The binder covered a largely hydrophobic surface of a RadC-like JAB domain-containing protein from Rathayibacter, where an extended loop offered its backbone for hydrogen bonding between nonpolar patches on neighbouring helices. All structures and outcomes here were computed, and none rested on a binding measurement.

Target sequence: MTTERHHPLDPPESDTMTTLDHAAPAPHLDTPLLNAPLLNDRELRERVSSLIGPAYRRALWPIFLDRDGVQLPILYPVDGLPVHPDEEKTERIVAILAKAVAHQDVGSIAFALERPGRAFLGATDRVLARHLAAACHRRAIPLRALLLVHDEGVRVVAATEYAAATT

Starting binder: RRRRYRVASINWDGDGDDEFAELLLRALRAADLNEEEYEEEEDDDGVPVLPFEDAREYFRARRRR

Co-folded model of the target and the binder:
């Protein structure tokens, strides 16, 4: 008797679970899987890298994800981000986002902080990150991630990099 | 069927908060309905609606200064 299923005409129902089993080559930046969930930080970083690329200006990008983690097809950055963004404007931006997503199929928001510079999160970057995270918390917006878009590319920012920091 | 991005921007120092809120709401609602009914290069408010490759280039072109 056979202990394995060797019938190529009847693939198992668990194939949706196995689409992530094999080692895939790095996705091309020009042909992303737009309907695929962004299930982890690497996939989110790669999507943001494909859309925005290295930093040339200062902007804050809200990235909307549905409840399955699929990016909604909206790119509405706030341009002209000052070096020292004030907390009141940051709160107003997040309040606008909260109102816009109320009663919509949005599961979470990520933010990409685009600014020239190194991959290191500086003091003013950390202040903005804390303000964004606190404003999302106050308004019950699930914060999926913060990303830094810098001179060399994109990286995900861990919450420990900006939480409770004094400098 | 091709996925399309609504693309726009506002300025941090601008006074367009109400317009930004309205544009975001309309974009989110349209994303829920965006299977076959929006094949135009703009939506009703003149916001460009672009395939992924063109959305990426849209922002790159606007970064030139």
């Amino acid at each position: 008797m056979t202990t394995e299923r060797h019938h190529p005409l009847d693939p198992p129902e668990s194939d949706t679970m196995t689409t992530l089993d094999h080692a895939a080559p790095a996705p091309h930046l020009d042909t992303p899987l737009l309907n695929a969930p962004l299930l982890n930080d690497r996939e989110l970083r790669e999507r943001v890298s494909s859309l925005i690329g290295p930093a040339y200006r200062r902007a804050l990008w809200p990235i909307f994800l549905d409840r399955d983690g699929v990016q909604l097809p909206i790119l509405y950055p706030v341009d002209g981000l000052p070096v020292h963004p004030d907390e009141e404007k940051t709160e107003r931006i997040v309040a606008i986002l909260a109102k816009a997503v109320a009663h919509q199929d949005v599961g979470s928001i990520a933010f990409a902080l685009e600014r020239p510079g190194r991959a290191f999160l500086g003091a003013t970057d950390r202040v903005l990150a804390r303000h964004l995270a606190a404003a999302c918390h106050r308004r019950a917006i699930p914060l999926r991630a913060l990303l830094l878009v810098h001179d060399e590319g994109v990286r995900v920012v861990a919450a420990t990099e900006y939480a409770a920091a004094t400098t | 069927r091709r996925r399309r991005y609504r693309v726009a921007s506002i300025n941090w120092d601008g006074d367009g908060d109400d317009e930004f809120a309205e544009l975001l709401l309309r974009a989110l609602r349209a994303a829920d309905l965006n299977e076959e009914e929006y094949e135009e290069e703009e939506d009703d408010d003149g916001v460009p609606v672009l395939p992924f490759e063109d959305a990426r280039e849209y922002f790159r072109a606007r970064r030139r200064r």

Binder residues 6 to 12 ran alongside target Pro73 to Asp79. The binder's first helix lay over target Tyr76, Ile96 and Ala100, and its second over Leu51 and Trp61. This design was the initial baseline, the best so far, on which mutations were made. Below, mutated residues always belong to the binder and their contact partners to the target.

Trial 1 combined p.Arg6Ile, p.Asp13Glu and p.Ala21Thr. Arg6 had paired its backbone with Pro73 and Leu75, Ala21 had rested against Ile96, and Asp13 had no lasting partner. The variant was predicted to bind worse. Ile6 preserved the pairing, but Thr21 only grazed Ile96, and binder Arg3 lost its hydrogen bond to Asn35. These small losses may have added up.

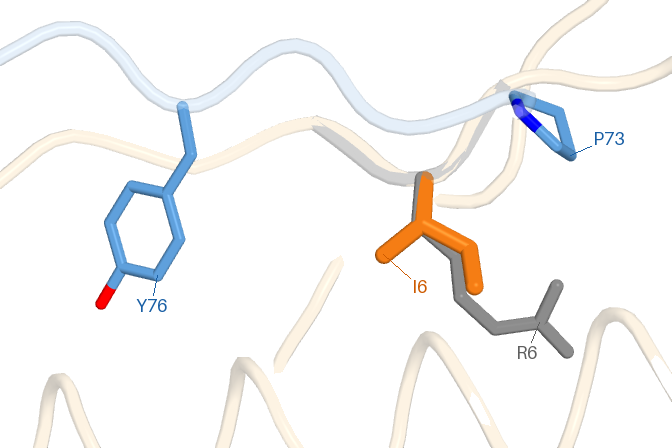
The p.Arg6Ile site beside target Pro73 and Tyr76, with the old side chain gray, the new one orange and target residues blue. Only one of the repeated predictions is pictured each time, with dashes for its possible hydrogen bonds; the description keeps to bonds found in a majority of the models.

Trial 2 introduced p.Asp17Ser, p.Arg56Ala, p.Arg62Leu and p.Arg63Ala. Asp17 had formed salt bridges with Lys89 and Arg92, while the arginines had respectively met Leu51, brushed Arg57 and leaned on Tyr56. Predicted binding worsened. Both alanines kept their partners and Leu62 had none, while Ser17 made only a hydrogen bond to Arg92. Removing a negative charge beside basic target residues plausibly contributed.

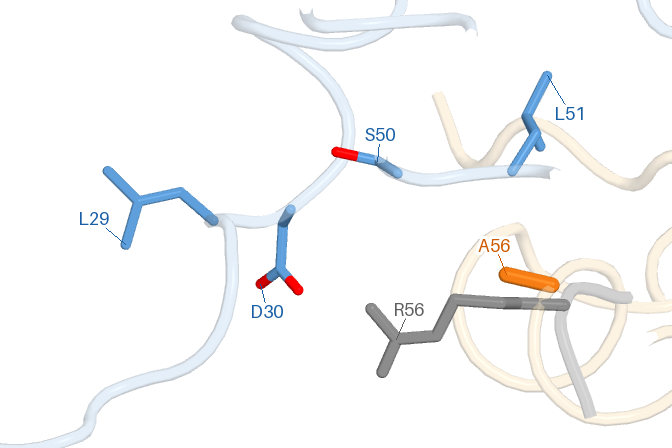
The p.Arg56Ala site with target Leu29, Asp30, Ser50 and Leu51.

Trial 3 tested p.Tyr5Phe, p.Trp12Phe, p.Glu22Arg and p.Asp32Ala. Tyr5 had contacted Leu34, Gln71, Pro73 and Leu75, and Trp12 a patch including Val78, Leu81, Pro85 and Ile93. Neither acidic residue had a steady partner. This design was predicted to bind better and became the baseline. Phe5 retained the packing without tyrosine's hydrogen bond to Gln71, Arg22 remained free, and Ala32 skimmed Gln104. Phe12 kept Val78, Lys89 and Ile93 and added Arg92 and Ile96. The smaller ring may have suited this target helix, although its contribution was not isolated.

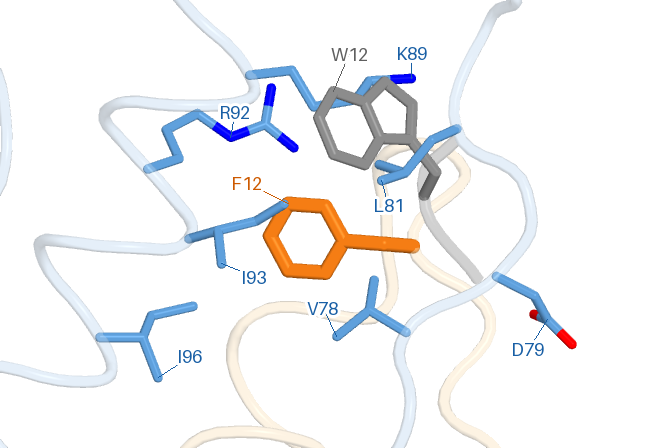
The p.Trp12Phe site among target Val78, Leu81, Lys89, Arg92, Ile93 and Ile96.

Trial 4 made p.Arg1Met, p.Asp13Glu, p.Asp17Glu and p.Ala55Leu. Asp17 had engaged Arg92 and Ile96, while Arg1, Asp13 and Ala55 had grazed Thr31, Lys89 and Leu75, respectively. The combination was predicted to bind worse. Glu13 reached Gly80, Leu55 met Leu75, and Glu17 kept the salt bridge but left Ile96. Lost packing between binder Ile10 and Tyr76, among other contacts, may have offset the gains.

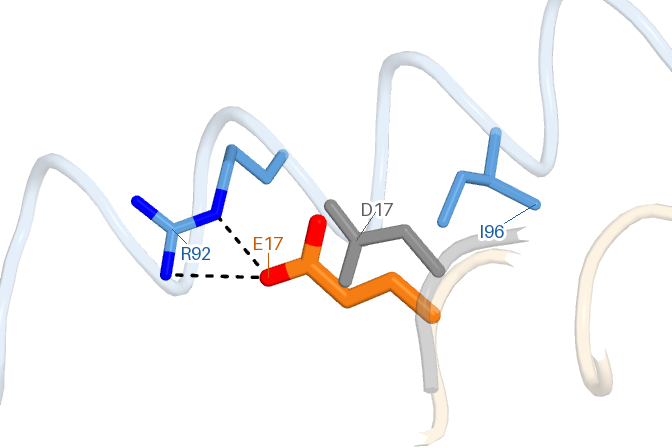
The p.Asp17Glu site facing target Arg92 and Ile96.

Trial 5 brought together p.Phe5His, p.Gly14Asn, p.Ala31Arg and p.Arg56Tyr. Phe5 had occupied the patch around Leu34 and Pro73, Ala31 had brushed Leu72 and Pro73, Arg56 had touched Leu51, and Gly14 had been free. The result was predicted to bind far worse. Although Arg31 gained a salt bridge to Asp66 and Tyr56 reached Pro27, His5 lost Leu34 and Gln71. Its polar ring probably suited that greasy surface poorly.

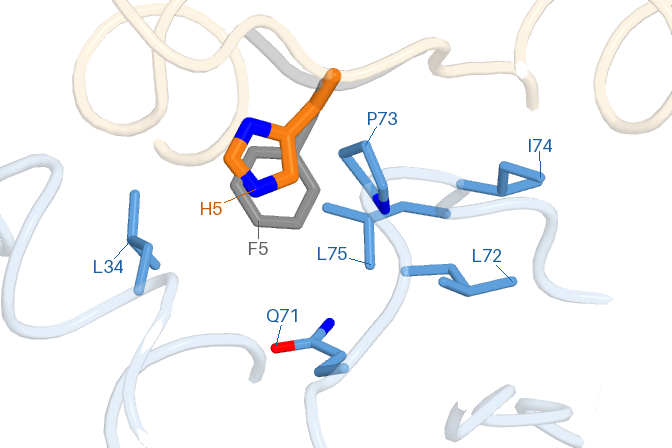
The p.Phe5His site with target Leu34 and Gln71 through Leu75.

Trial 6 comprised p.Arg4Tyr, p.Leu23Tyr and p.Tyr38Gln. Arg4 had skimmed Pro73, Leu23 had lain against Tyr76, and Tyr38 had no stable partner. Binding was predicted to be far worse. The replacements made similar contacts, but binder Arg6 and Ala27 both lost Tyr76. The bulkier Tyr23 may have disturbed packing around that target ring.

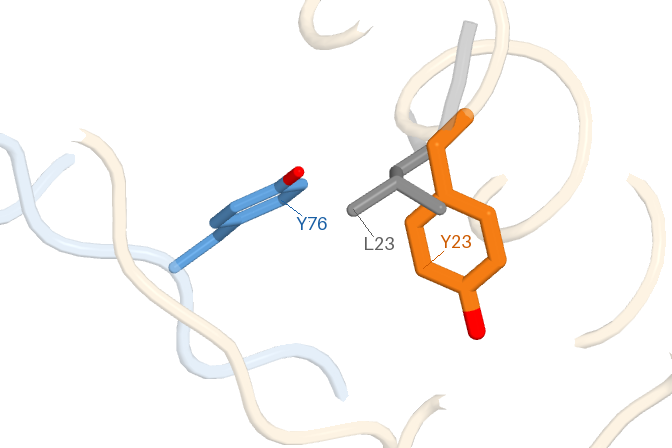
The p.Leu23Tyr site next to target Tyr76.

Trial 7 combined p.Ser9Ile, p.Ala55Leu and p.Arg63Pro. Ser9 had lightly touched Arg57, Pro77 and Asp79, Ala55 had grazed Leu75, and Arg63 had rested on Tyr56. Predicted to bind better, this variant became the baseline. Ile9 settled against Asp79 and Leu55 against Leu75, while the backbones of binder Phe59, Arg60 and Pro63 gained hydrogen bonds to Tyr56 or Arg57. Proline restricts backbone motion and may have helped position the tail. Leu55 had also appeared in trial 4, so it did not guarantee improvement.

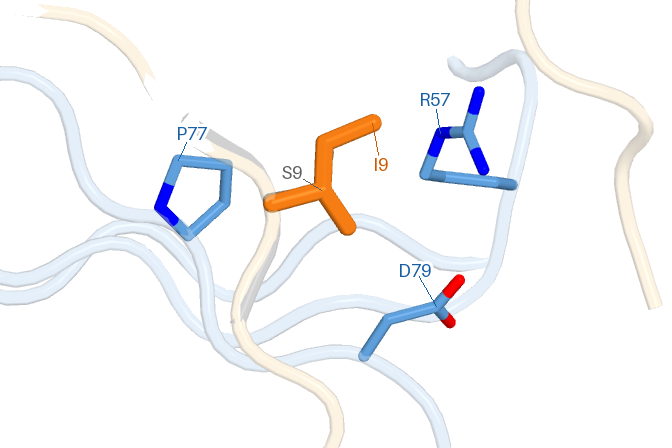
The p.Ser9Ile site near target Arg57, Pro77 and Asp79.

Trial 8 introduced p.Ile10Val, p.Asp13Glu and p.Ala31Val. Only Ile10 had steady contacts, covering Tyr76 to Val78 and pairing its backbone with Pro77 and Asp79. The design was predicted to bind worse. Val31 gained Pro73 and Ile74, and Glu13 brushed Gly80, but Val10 retained only the Asp79 bond. Looser loop pairing may have mattered, as may repulsion from binder Arg62 approaching target Arg57.

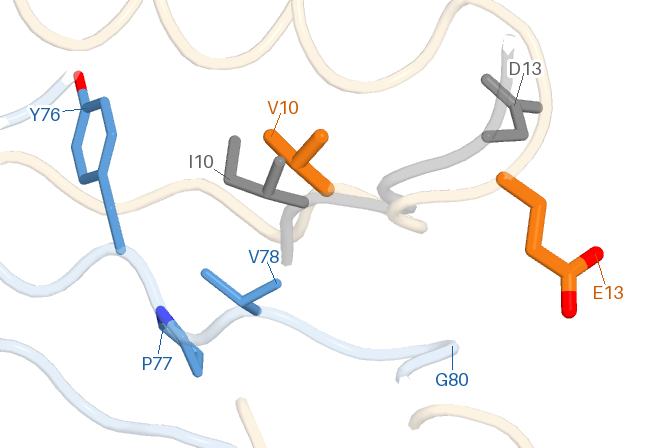
The p.Ile10Val and p.Asp13Glu sites with target Tyr76, Pro77, Val78 and Gly80.

Trial 9 tested p.Arg6Gln, p.Val7Phe, p.Ile9Gln and p.Leu23Ala. Arg6 and Leu23 had both leaned on Tyr76, Val7 had grazed Leu75 and Tyr76, and Ile9 had met Asp79. This set was predicted to bind far worse. The binder could not be placed reliably on the target, leaving no contacts to explain the result.

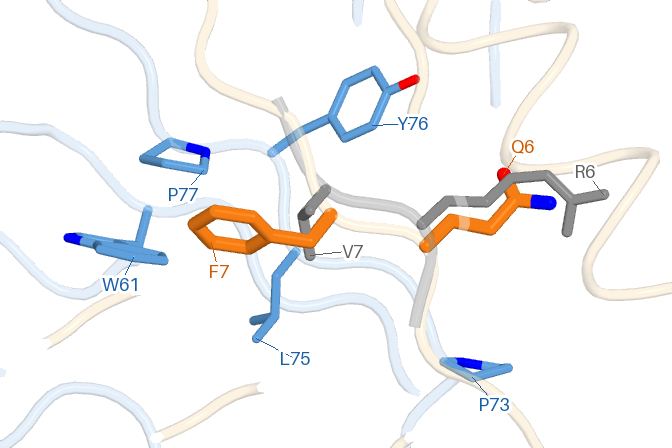
The p.Arg6Gln and p.Val7Phe sites with target Trp61, Pro73, Leu75, Tyr76 and Pro77.

Trial 10 made p.Ile10Val, p.Ala21Thr and p.Pro63Arg. Ile10 had covered Tyr76 to Val78, Ala21 had skimmed Ile96, and the Pro63 backbone had bonded to Arg57. The prediction was for worse binding. Thr21 changed little, Val10 kept its backbone bonds without the packing, and binder residues 60 and 63 lost backbone hydrogen bonds. Weakening the loop and tail together was a possible cause.

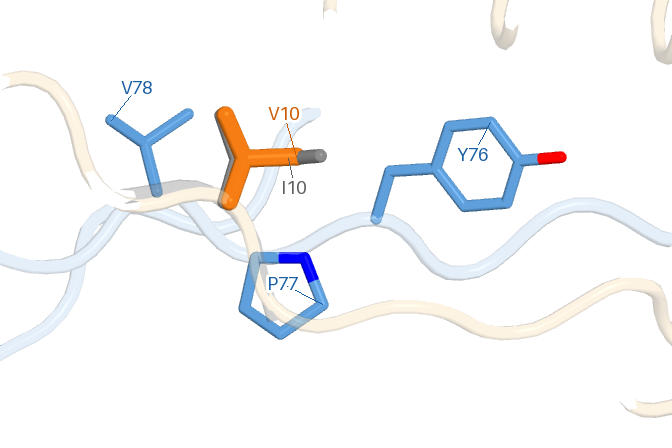
The p.Ile10Val site along target Tyr76, Pro77 and Val78.

Trial 11 joined p.Arg1Met, p.Arg6Ile and p.Phe20Met. The Arg1 backbone had bonded to Thr31, Arg6 had engaged Pro73, Leu75 and Tyr76, and Phe20 had sat among Val78, Ile96 and Leu97. The variant was predicted to bind far worse. Met1 and Ile6 preserved their contacts, whereas Met20 lost Leu97 and binder Phe12 lost Ile96. These modest changes did not readily explain so large a decline.

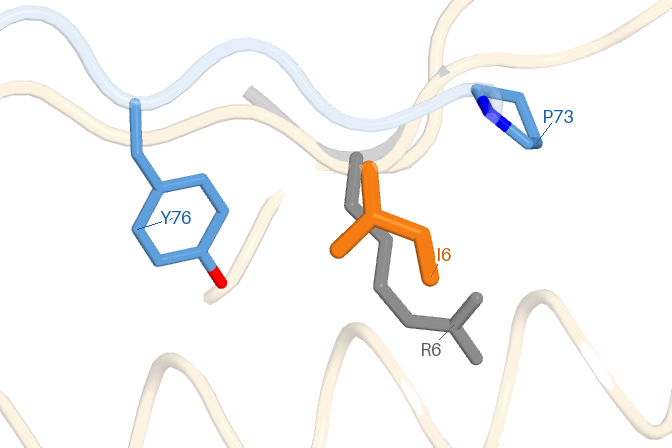
The p.Arg6Ile site with target Pro73 and Tyr76.

Trial 12 comprised p.Ile10Tyr, p.Leu28Thr, p.Arg56Leu and p.Arg60Phe. Ile10 had lain along Tyr76 to Val78, and Leu28 against Ile74, Ala100, Val101 and Gln104. Arg56 had hydrogen-bonded to the backbone of Ser49 and Ser50, and Arg60 to that of Ile52 and Pro54. The mutant was predicted to bind worse. Tyr10 reached Lys89 and Ile93, but binder Phe12 lost Arg92 and Ile96, suggesting competition between the rings. Thr28 lost Val101, and Leu56 disengaged. Phe60 found Ile52 and Trp61, but neither nonpolar replacement could supply arginine's side-chain hydrogen bonds.

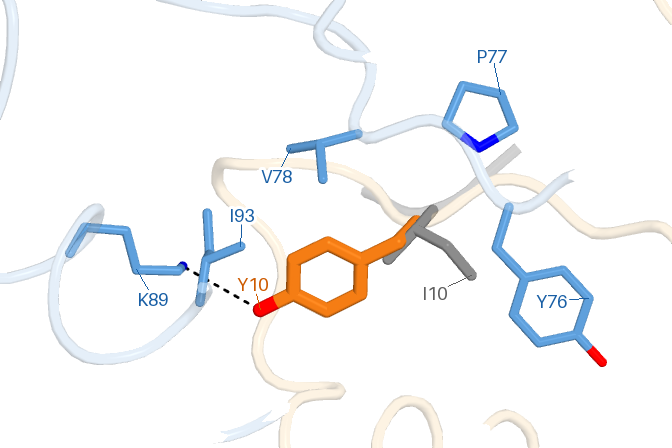
The p.Ile10Tyr site among target Tyr76, Pro77, Val78, Lys89 and Ile93.

Trial 13 introduced p.Arg2Gly, p.Arg4Lys, p.Phe52Tyr and p.Arg62Gln. Arg2 and Arg4 had brushed Thr31 and Pro73, respectively, and the Arg62 backbone had bonded to Tyr56 and Arg57. Phe52 had nestled among Pro27, Leu29, Leu34, Ser50 and Leu51. Predicted binding was essentially unchanged, and the baseline stayed. Tyr52 kept Leu34 and Leu51, reached Arg47 and hydrogen-bonded to Ser50, perhaps compensating for the contacts it surrendered. Gln62 retained the Arg57 bond.

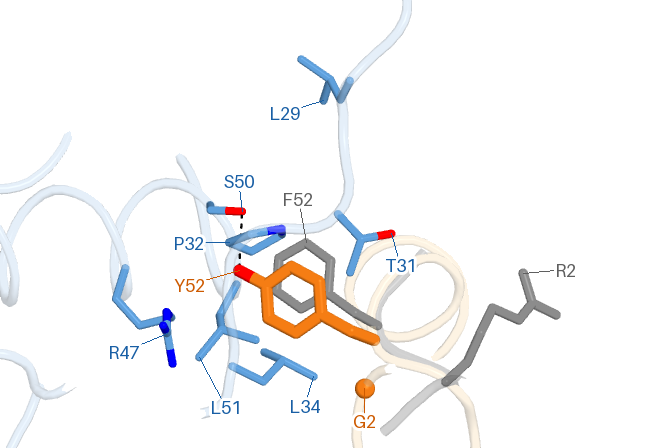
The p.Phe52Tyr and p.Arg2Gly sites with target Thr31, Leu34, Arg47, Ser50 and Leu51.

Trial 14 tested p.Arg1Tyr, p.Leu24Phe, p.Leu28Glu and p.Phe52His. Arg1 had bonded to Thr31, and Leu24 had touched Phe64, Tyr76 and Ala100. Leu28 and Phe52 had filled the patches around Val101 and Leu51, respectively. The design was predicted to bind far worse. The binder shifted, with Phe24 retaining only Ala100, His52 only Leu34, and Glu28 merely grazing Lys99. Added bulk, polarity and charge probably disrupted the hydrophobic faces of both binder helices.

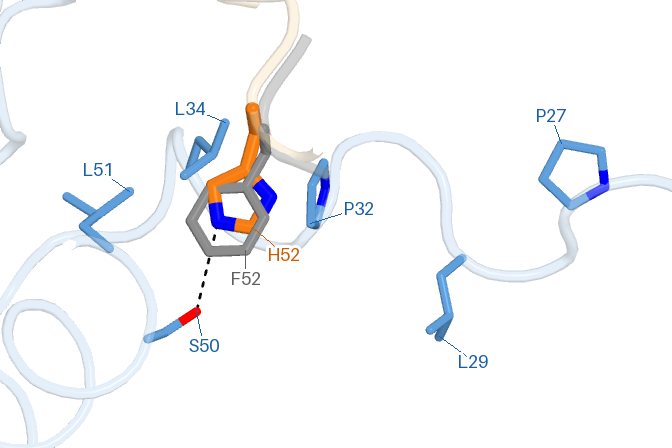
The p.Phe52His site among target Pro27, Leu29, Leu34, Ser50 and Leu51.

Trial 15 combined p.Asp17Glu, p.Phe20Met and p.Pro63Arg. Asp17 had engaged Arg92 and Ile96, Phe20 had contacted Val78, Ile96 and Leu97, and Pro63 had bonded to Arg57. The variant was predicted to bind about as well as the baseline and was not adopted. Glu17 and Met20 kept those partners, presumably because charge and hydrophobicity were conserved, while Arg63 lay against Tyr56. Thus neither Arg63 nor Met20 alone seemed to explain trials 10 and 11.

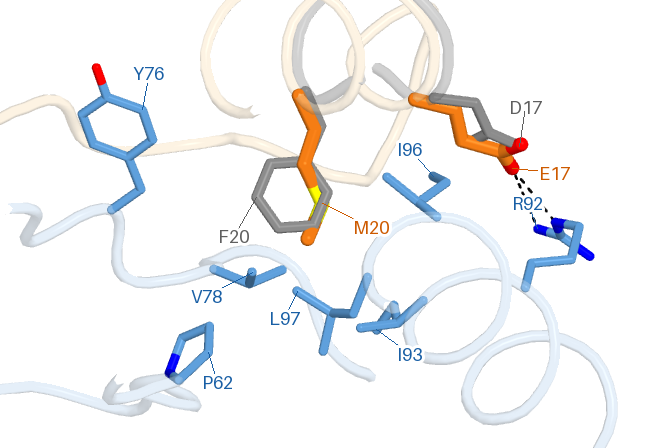
The p.Phe20Met and p.Asp17Glu sites with target Val78, Arg92, Ile96 and Leu97.

Trial 16 made p.Arg6Ile, p.Ile10Val and p.Arg64Ala. Arg6 had touched Tyr76, Ile10 had spanned Tyr76 to Val78, and Arg64 had held Tyr56 and Arg57. Far worse binding was predicted. Backbone pairing survived, but Ile6 lost Tyr76, Val10 packed against Tyr76 alone, and Ala64 only skimmed Arg57. Pairing apparently could not make up for several side-chain losses together.

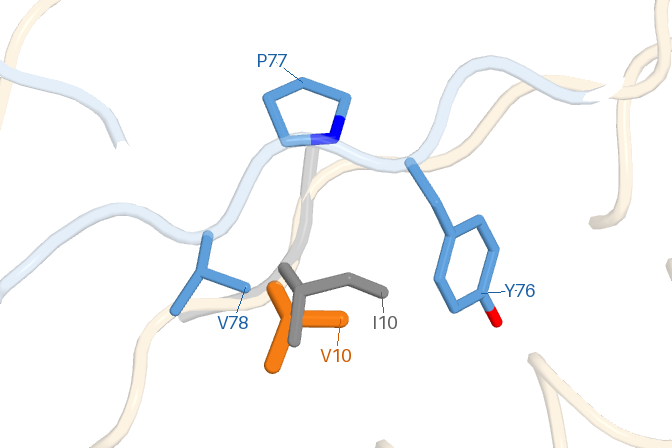
The p.Ile10Val site beside target Tyr76, Pro77 and Val78.

Trial 17 brought together p.Phe5Val, p.Asp17Glu, p.Leu25Pro and p.Leu55Tyr. Phe5 had contacted Gln71, Pro73 and Leu75, and Asp17 had met Arg92 and Ile96. Leu25 had brushed Ala100, and Leu55 had rested on Leu75. The combination was predicted to bind worse. Tyr55 added hydrogen bonds to the backbone of Ser50 and Leu51, but Val5 lost Gln71 and Glu17 lost Ile96. Pro25 touched Ala100 yet, lacking an amide hydrogen, may have strained the binder's first helix.

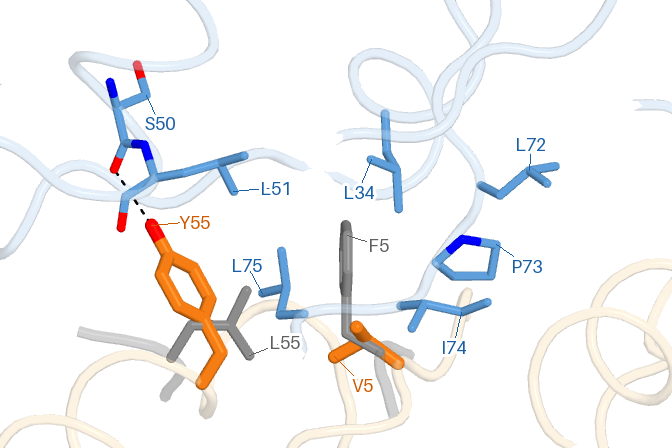
The p.Phe5Val and p.Leu55Tyr sites with target Ser50, Leu51, Pro73, Ile74 and Leu75.

Trial 18 introduced p.Arg1Glu, p.Ile10Ala, p.Asp17Glu and p.Glu19Arg. Arg1 had bonded to Thr31, Ile10 had covered Tyr76 to Val78, Asp17 had paired with Arg92, and Glu19 had been free. The design was predicted to bind about equally well, leaving the baseline in place. Glu17 kept the salt bridge and Arg19 grazed Tyr76. Ala10 retained its backbone bonds and still touched Tyr76 and Val78, suggesting that lost bulk alone did not explain the Val10 results.

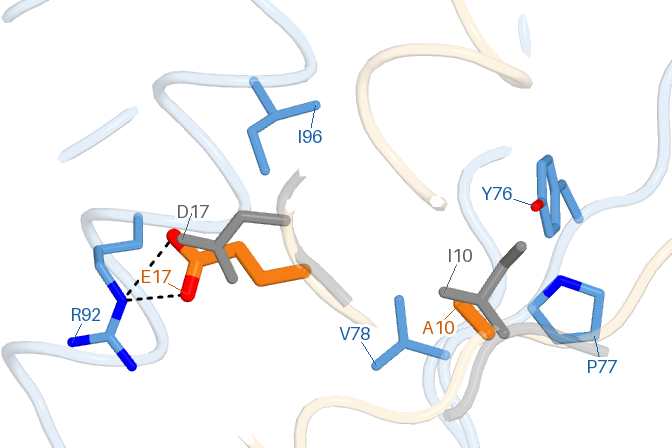
The p.Ile10Ala and p.Asp17Glu sites with target Tyr76, Val78, Arg92 and Ile96.

The best design overall came from trial 7 and was predicted to bind far better than the start. It carried p.Tyr5Phe, p.Ser9Ile, p.Trp12Phe, p.Glu22Arg, p.Asp32Ala, p.Ala55Leu and p.Arg63Pro, and its interface was modelled with confidence.

Final binder: RRRRFRVAIINFDGDGDDEFARLLLRALRAAALNEEEYEEEEDDDGVPVLPFEDLREYFRARPRR

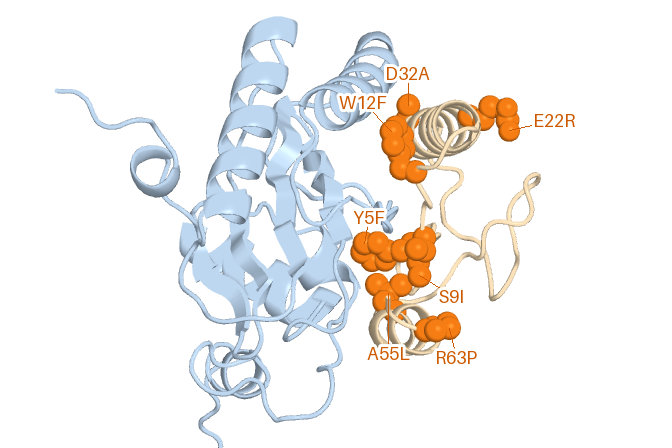
The final complex, with the target pale blue, the binder pale orange and side chains differing from the start as orange spheres.

The predictions favored a binder that paired the backbone of positions 6, 8 and 10 with target Pro73 to Asp79 and surrounded that pairing with hydrophobic side chains. These included phenylalanines at 5 and 12, isoleucine at 9, leucines at 23, 24 and 28 over target Tyr76 and Ala100, leucine at 55, and aromatic rings at 52 and 59. Phenylalanine or methionine served at 20, and isoleucine or alanine at 10. The favored polar contacts came from an acidic residue at 17 facing target Arg92, arginines at 56 and 60 bonding to the target backbone, and a tail lying along target Tyr56 and Arg57.

Because mutations always came in groups, the warnings applied most firmly to combinations. The predictions disfavored designs that replaced binder Arg6, Leu23 or Arg56, removed the charge at 17, put valine or tyrosine at 10, placed proline within the first helix, or brought histidine to 5 or 52 or a polar side chain to 28, where the target presented a mostly nonpolar surface.